Flavodoxin posed a mixed chemical problem for a binder: at this site, aromatic side chains, charged groups and exposed loop backbone lay close together, so covering one kind of surface meant accommodating the others. All structures and binding effects described here were computed predictions, and none was measured.

Target sequence: MKRKTFNMLLSAVLCLSICSCSKFTGSKEPLYVGDDITPDTTRCVLVAYFSRSGNTERVAIAIAEHTDGVLYRIERKEPYPDDFKDCASEAKSELNDSIFPALRDTIVDFDKYDVIFVGCPVWWHTAPMPVLSFLKKSGYDFSGKIVVPFCSYANMFPYETLLEIVNATPNSLHPNGFISEEGDTTGIAQWLDDINLKLK

Starting minibinder, 81 residues: QIIIGLRNYVERLQAEVLQRYKYYKEKGADISLEEVVKQFREWVDPIEEYQKNNGPSDSFFPDPEEEREALDKIIKKYLGL

Co-folded model of the target and the binder:
């Protein structure tokens, strides 16, 4: 390998590597620096999630198991079409027109939760509009809470999706979120320990 | 700062590009806005092949042609190319 070529490759890796020694290979690089969370085992935990095919639900269940969190499924009052292409098209129109859909269920006593995990698939680069309805149109107060994003993704744009959740809750603390390829739960226990939110 | 609630696909993609550019600059990367836009363009190419080989998933990807056209508009608008 030529010295000049080697130095160029090394420089590119250093410029793009944030939490990894490996070569950057796409959109899988973090877009925010997580807040530090003081350990505290007395926190009340909610795990809010939207899931169409179950990938995000598997991640949410795993988080709830390690945190004794209460699961809350974010669902549109009127369900999306079952057909994949019809659902994708309706979701794209919702996003492009900034339509915040009505949600099916309301959380009673939301204020008791200190930690809110918020999870979803990656839809059109970002979080599905029902998640934004939950965060921005439901009347819940996220100020001063710990809001932890997570997502299931199929190849690209996981961190753009996490950042949408972070930006929707600007008065909250945001530790590092979790990205799951296709609902893979590997590493959840270690991740929760790293952000000081693992109970068990 | 991120512009939240944009309705136009092109404007939303612009915000994503600017967000990633800002993050790289905060981390001290020597990268131009043009280079960030080129990365987005290069990331589009795998999407079409992934969808063809893996079938339906929980994720919705952009149409590659629509994404490339939007990125070209961003380049022309901000970079004069």
């Amino acid at each position: 390998m030529k010295r000049k070529t080697f130095n160029m490759l090394l420089s590119a890796v250093l410029c793009l590597s944030i939490c990894s020694c490996s070569k950057f290979t796409g959109s899988k690089e973090p877009l925010y620096v997580g807040d530090d969370i003081t350990p505290d085992t007395t926190r009340c935990v909610l795990v809010a999630y939207f899931s169409r095919s179950g990938n995000t639900e598997r991640v949410a269940i795993a988080i709830a198991e390690h945190t004794d969190g209460v699961l809350y499924r974010i669902e549109r009052k009127e369900p999306y079409p079952d057909d994949f292409k019809d659902c994708a098209s309706e979701a794209k129109s919702e996003l492009n027109d900034s339509i915040f859909p009505a949600l099916r269920d309301t959380i009673v006593d939301f204020d008791k939760y200190d930690v809110i995990f918020v999870g979803c698939p990656v839809w059109w680069h970002t979080a599905p509009m029902p998640v934004l309805s939950f965060l921005k149109k439901s009347g819940y107060d996220f100020s001063g809470k710990i809001v932890v994003p997570f997502c299931s993704y199929a190849n690209m744009f996981p961190y753009e999706t996490l950042l949408e959740i972070v930006n929707a809750t600007p008065n909250s603390l945001h530790p590092n979120g979790f990205i799951s390829e296709e609902g893979d739960t590997t590493g959840i226990a270690q991740w929760l320990d790293d952000i000081n939110l693992k109970l068990k | 700062q991120i512009i939240i609630g944009l309705r136009n696909y092109v404007e939303r993609l612009q915000a994503e590009v600017l967000q990633r550019y800002k993050y790289y600059k905060e981390k001290g990367a020597d990268i131009s806005l043009e280079e960030v836009v080129k990365q987005f363009r290069e990331w589009v190419d795998p999407i079409e092949e992934y969808q063809k080989n893996n079938g339906p998933s929980d994720s919705f990807f952009p149409d590659p042609e629509e994404e490339r056209e939007a990125l070209d508009k961003i380049i022309k608008k901000y970079l004069g190319l």

Every substitution was made in the binder. Each mutant was compared with the baseline, the best design up to that point.

Q1M/E16I changed the N-terminal Q1, which had no steady partner, and E16 in helix 1, which hydrogen-bonded to and lay against target H125. Carrying this pair, the complex was predicted to be more stable, and the mutant became the baseline. M1 only grazed target N167, while I16 rested on target H125 and E160. Removing an acid near target E160 may have helped, though the substitutions were not separated.

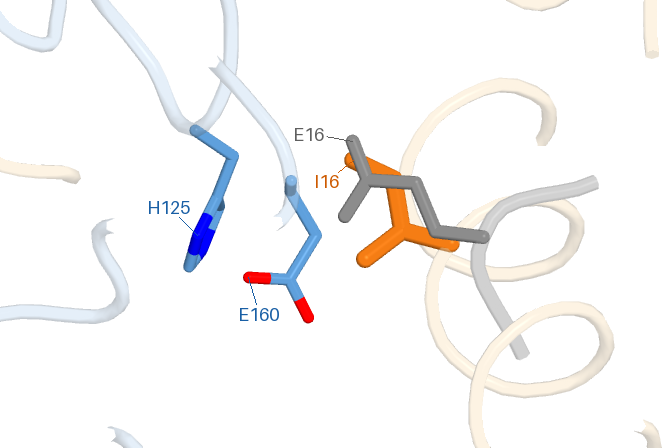
E16I beside target H125 and E160, with the old side chain gray, the new one orange and target residues blue. The close-ups each come from a single predicted structure, whose polar contacts are dashed; the discussion ignores those that don't recur across predictions.

R20N/Y50F altered two helices. In helix 1, R20 formed a salt bridge with target E160, touched L31 and hydrogen-bonded to the G26 backbone. In helix 2, Y50 covered target A154 and N155 and hydrogen-bonded to E182. This mutant was predicted to bind far less tightly than the baseline. The pose shifted, N20 kept target L31 but offered E160 only a hydrogen bond, and F50 lost the bond to target E182. Either polar loss could have contributed.

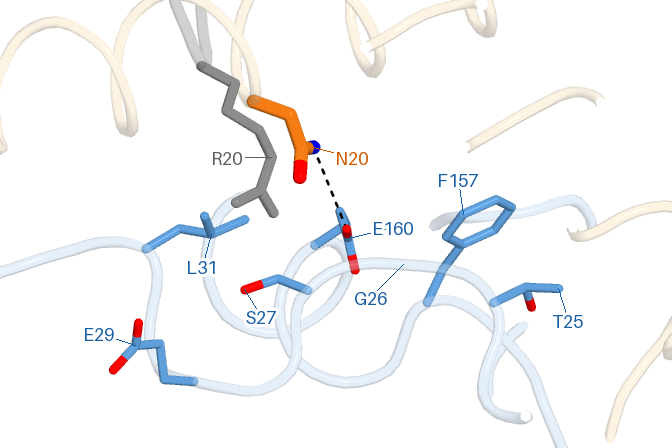
R20N with target G26, L31 and E160.

I4F/Y23F/F60D/F61L replaced four packing residues. I4, in the N-terminal loop, touched target M129, L132 and E164, and Y23, in helix 1, touched target P30, L31 and Y32. In the loop after helix 2, F60 filled a pocket of target F84, C87, A88, A91, W123 and W124, while F61 met target A154 and M156. Together, the substitutions were predicted to disfavor binding strongly, and no reliable pose emerged. A carboxylate in that hydrophobic pocket was a plausible cause.

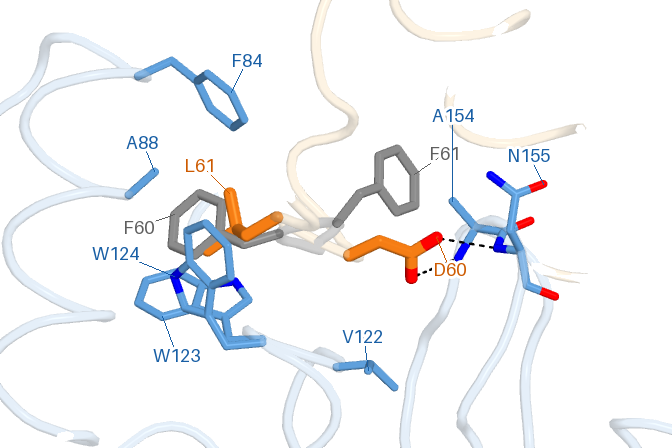
F60D/F61L with target F84, W123, W124 and A154.

G5H/D58Y changed two loop residues. G5 brushed target S98, whereas D58 hydrogen-bonded to target S53, T56 and S152 and the backbone of R52 and S53. The modelled complex was far less stable than the baseline. In a shifted pose, H5 lay against target S98 and Y58 against target R52, S53, F84 and C87. This packing probably failed to repay the aspartate's lost hydrogen bonds.

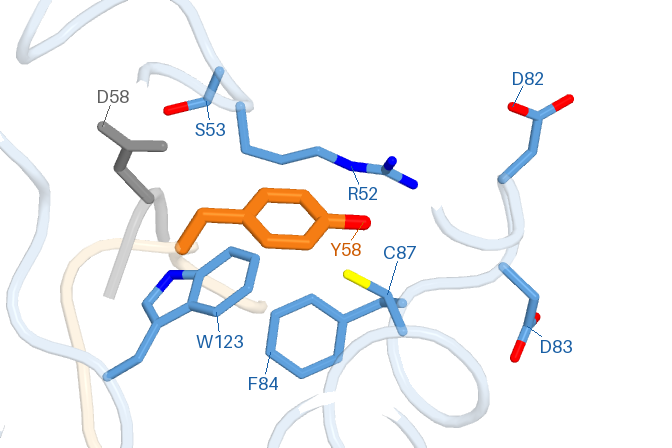
D58Y with target R52, S53, F84 and C87.

R20N/A29I paired replacement of the arginine bridging to target E160 with a change at a loop position that had no steady contact. The mutant was expected to bind less tightly than the baseline. N20 again touched target L31 and hydrogen-bonded to E160, while I29 found no partner. This pointed to the lost arginine, since a shorter, neutral amide cannot form a salt bridge.

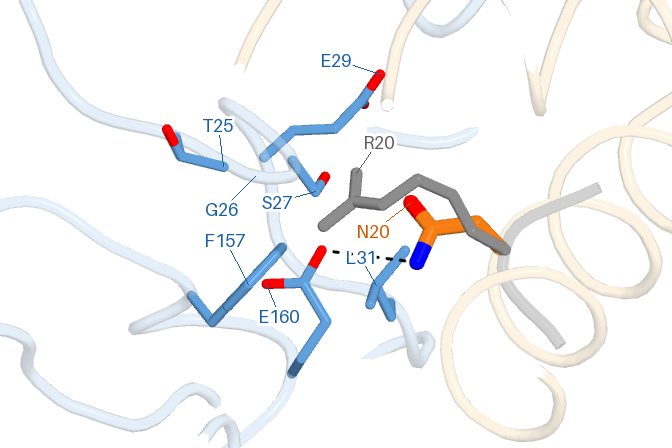
R20N among target G26, S27, L31 and E160.

R7T/R20V removed the same arginine along with loop residue R7, which skimmed target N96. As a pair, these were computed to disfavor binding heavily. T7 had no steady contact, and V20 retained only target L31. Valine cannot even hydrogen-bond to target E160, which may explain part of the drop.

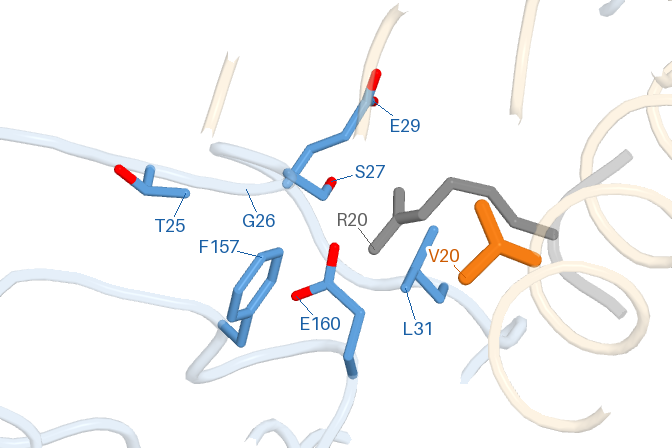
R20V with target G26, L31 and E160.

I4T/L6V/I16V/P62Y spanned both loops and helix 1. I4 had touched target M129, L132 and E164, L6 had grazed target L95 and N96, I16 had rested on target H125 and E160, and P62 on target M156. Carrying all four, the complex was predicted to be far more stable, and this became the baseline. T4 and V6 made no steady contacts, V16 kept target H125, and Y62 lay against target H125 and F157.

The pose also shifted. F61 now occupied the target pocket formerly held by F60, which moved onto target V122 and A154 through F157. Binder Y9 gained target W124, and binder F40 gained target H125. Broader aromatic packing was a likely source of the gain, but no single substitution could be credited.

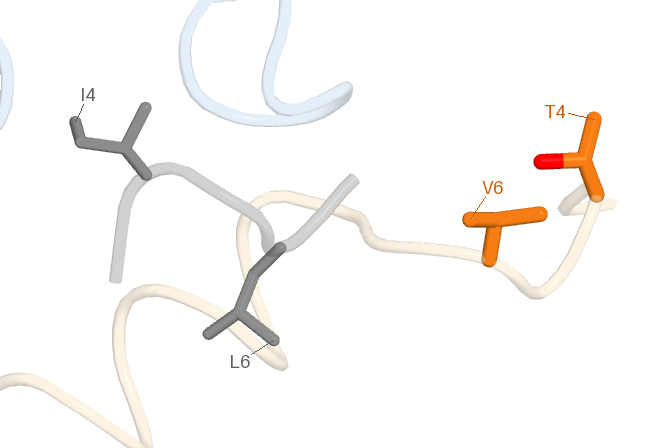
I4T/L6V, with the old binder laid onto the new pose and no target residue near enough to draw.

R7Y/N8Q/D30W/D58L was confined to loops. R7 and N8 made glancing contacts around target N96, D30 had no steady partner, and D58 now formed a salt bridge with target R52. The mutant was predicted to bind less tightly than the baseline. Q8 settled against target N96, Y7 and W30 stayed unengaged, and L58 touched target R52 and F84. Loss of the charge pair was the likeliest cost.

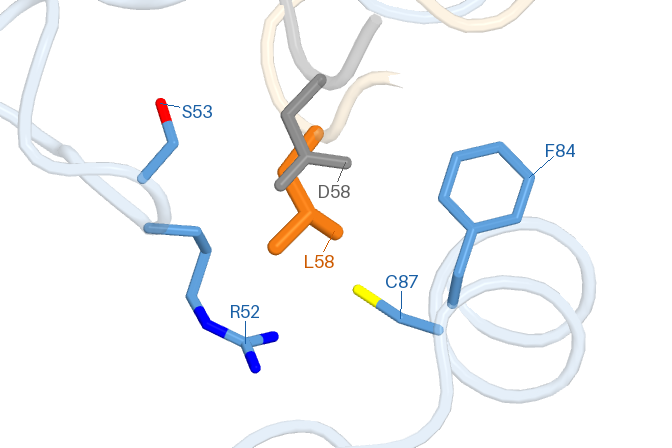
D58L with target R52, S53 and F84.

R20E/Y23F/Y50E/F60E introduced three acids. R20 had paired with target E160, Y23 had covered target P30 through Y32, and Y50 and F60 had shared the target loop around A154 and N155. Taken together, the set was predicted to disfavor binding strongly. In the altered pose, E20 sat near target E160, F23 moved to target E29, E50 only brushed target N155, and E60 hydrogen-bonded to target A154 and N155. Charge repulsion and reduced hydrophobic contact probably outweighed those new bonds.

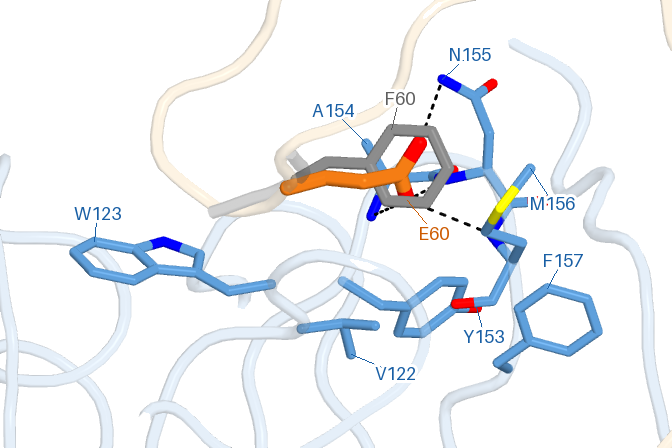
F60E with target V122, A154, N155, M156 and F157.

R7H/D30W/E42I/F61M changed the pocket residue F61 and three peripheral positions: R7 near target N96, the unengaged D30, and E42 in helix 2, which grazed target F6. The computed complex was far less stable than the baseline, and its pose moved. H7 made only light contacts, and W30 and I42 no steady ones. M61 stayed in the pocket but lost target A91 and the backbone bond to target V122, suggesting that a flexible chain filled it less well than a ring.

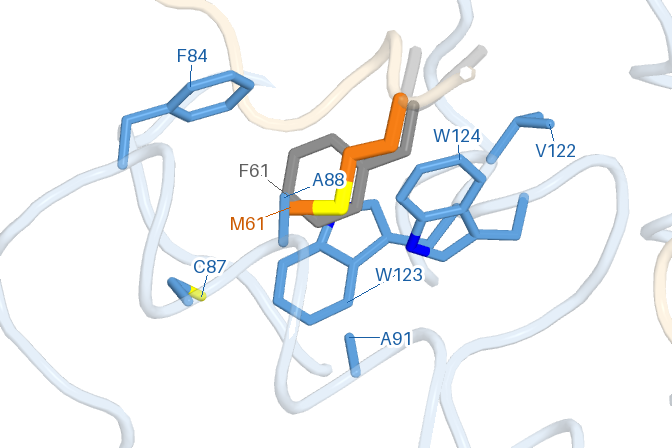
F61M with target F84, A91, W123 and W124.

Y50L/S57F/F61S/Y62L replaced Y50 on target A154 and N155, loop residue S57, which hydrogen-bonded to target E182, F61 in the pocket, and Y62 on target H125 and F157. This mutant was predicted to bind far less tightly than the baseline and could not be placed with confidence. Stripping out three interface rings was a reasonable explanation, although there were no contacts to confirm it.

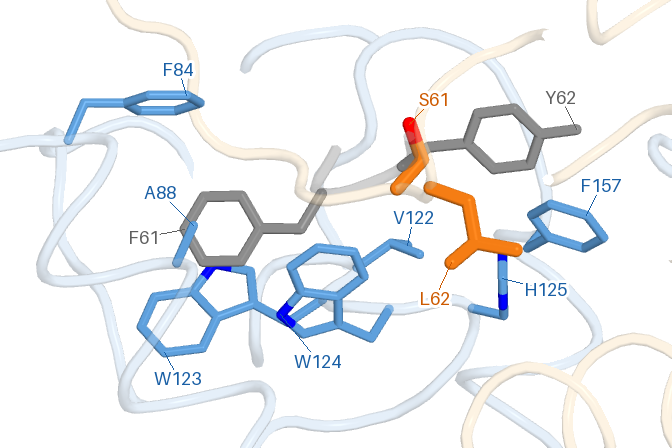
F61S/Y62L with target F84, W124, H125 and F157.

K38R/E67W changed K38 in helix 2, which had no steady partner, and E67 in helix 3, which touched and hydrogen-bonded to target H125. The pair was computed to disfavor binding sharply. R38 remained unengaged, while W67 met target F157 instead. The pose shifted, and binder R12 lost its hydrogen bonds to target N96 and W124. The bulky indole may have unsettled the arrangement around target H125.

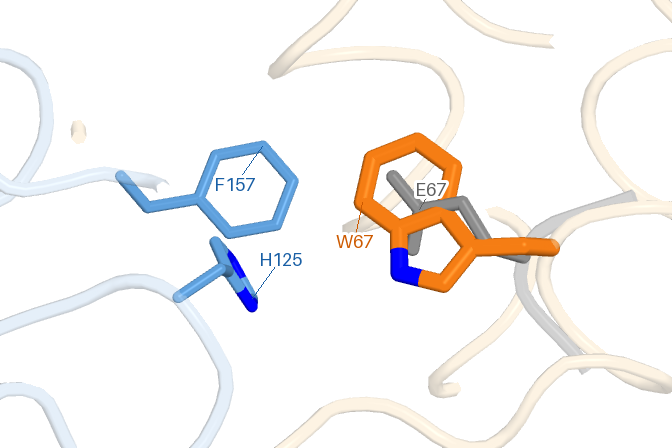
E67W with target H125 and F157.

Y9H/Y23L/E35V/F61L altered Y9 of helix 1 on target W124, Y23 on target P30 through Y32, the unengaged E35 of helix 2, and F61 in the pocket. Carrying these, the complex was predicted to be far less stable than the baseline. In a shifted pose, H9 gained hydrogen bonds to target N96 and H125, L23 scarcely reached target L31, and V35 stayed free. L61 lost target C87 and A91, so underfilling by the two leucines was a possible cause.

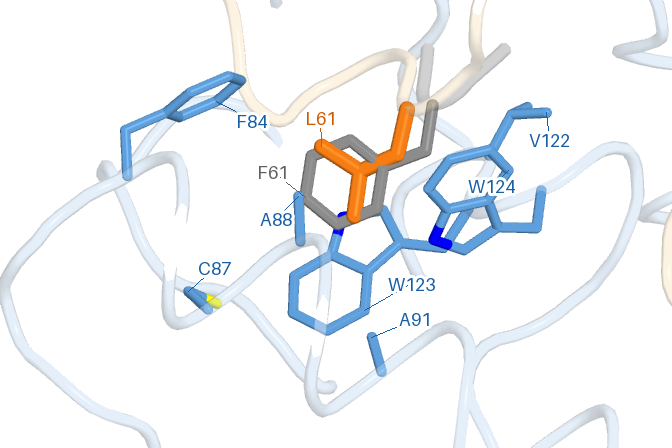
F61L with target F84, C87, A91 and W124.

Y9Q/Y23M replaced the helix 1 tyrosines that lay on target W124 and on target P30 through Y32. The mutant was expected to bind about as tightly as the baseline and was not carried forward. Q9 made only faint contacts, while M23 kept target L31 and Y32. Neither ring seemed essential, although new contacts elsewhere, including a hydrogen bond from binder K27 to the target P30 backbone, may have compensated.

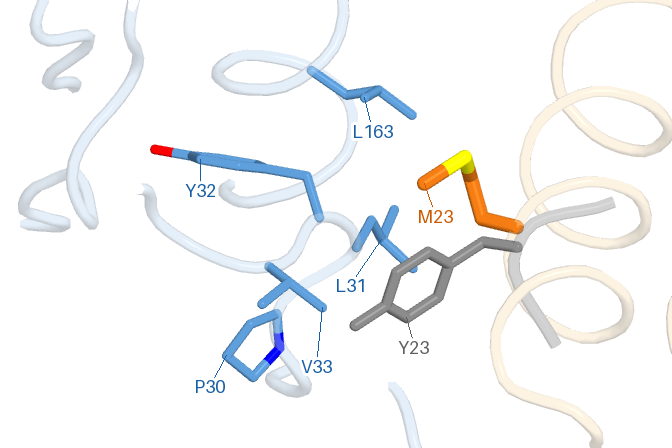
Y23M with target P30, L31 and Y32.

Y23L/F40D/D58Y/Y62D changed Y23 on the same target patch, D58 at target R52, and both F40 of helix 2 and Y62, which shared target H125 and F157. As a group, these were predicted to disfavor binding strongly, leaving no dependable pose. Exchanging two packed rings for acids while removing a salt bridge probably contributed.

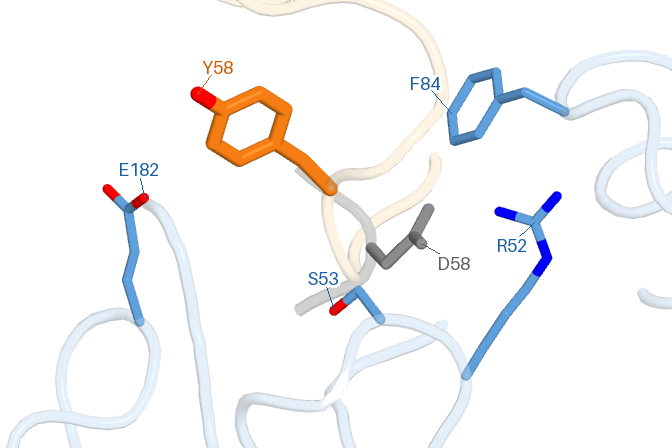
D58Y with target R52, S53, F84 and E182.

The best design overall was Q1M/I4T/L6V/E16V/P62Y relative to the start, and it was predicted to bind far better, with a confidently modelled interface.

Final sequence: MIITGVRNYVERLQAVVLQRYKYYKEKGADISLEEVVKQFREWVDPIEEYQKNNGPSDSFFYDPEEEREALDKIIKKYLGL

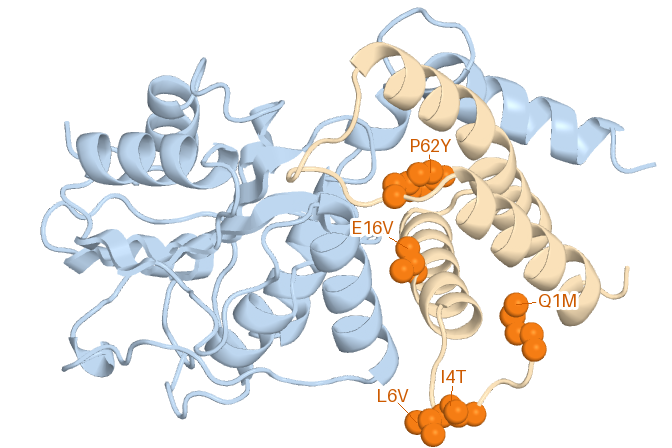
The whole final complex, with the target pale blue, the binder pale orange and side chains that differ from the start as orange spheres.

The predictions favored an aromatic binder loop: F61 in the target pocket lined by F84, W123 and W124, F60 along target A154 through F157, and Y62 against target H125 and F157. Around target H125, they favored a small hydrophobe at binder position 16, a ring at 40 and a hydrogen-bonding glutamate at 67. The preferred polar anchors were R20 for target E160, D58 for target R52, and Y50 for the target A154 backbone. Binder positions 9 and 23 tolerated glutamine and methionine together.

Because every mutant combined substitutions, these preferences remained inferences. The predictions argued against acids or smaller side chains in place of the loop's rings, loss of the positive charge at binder position 20, hydrophobic replacements at 58, and tryptophan at 67.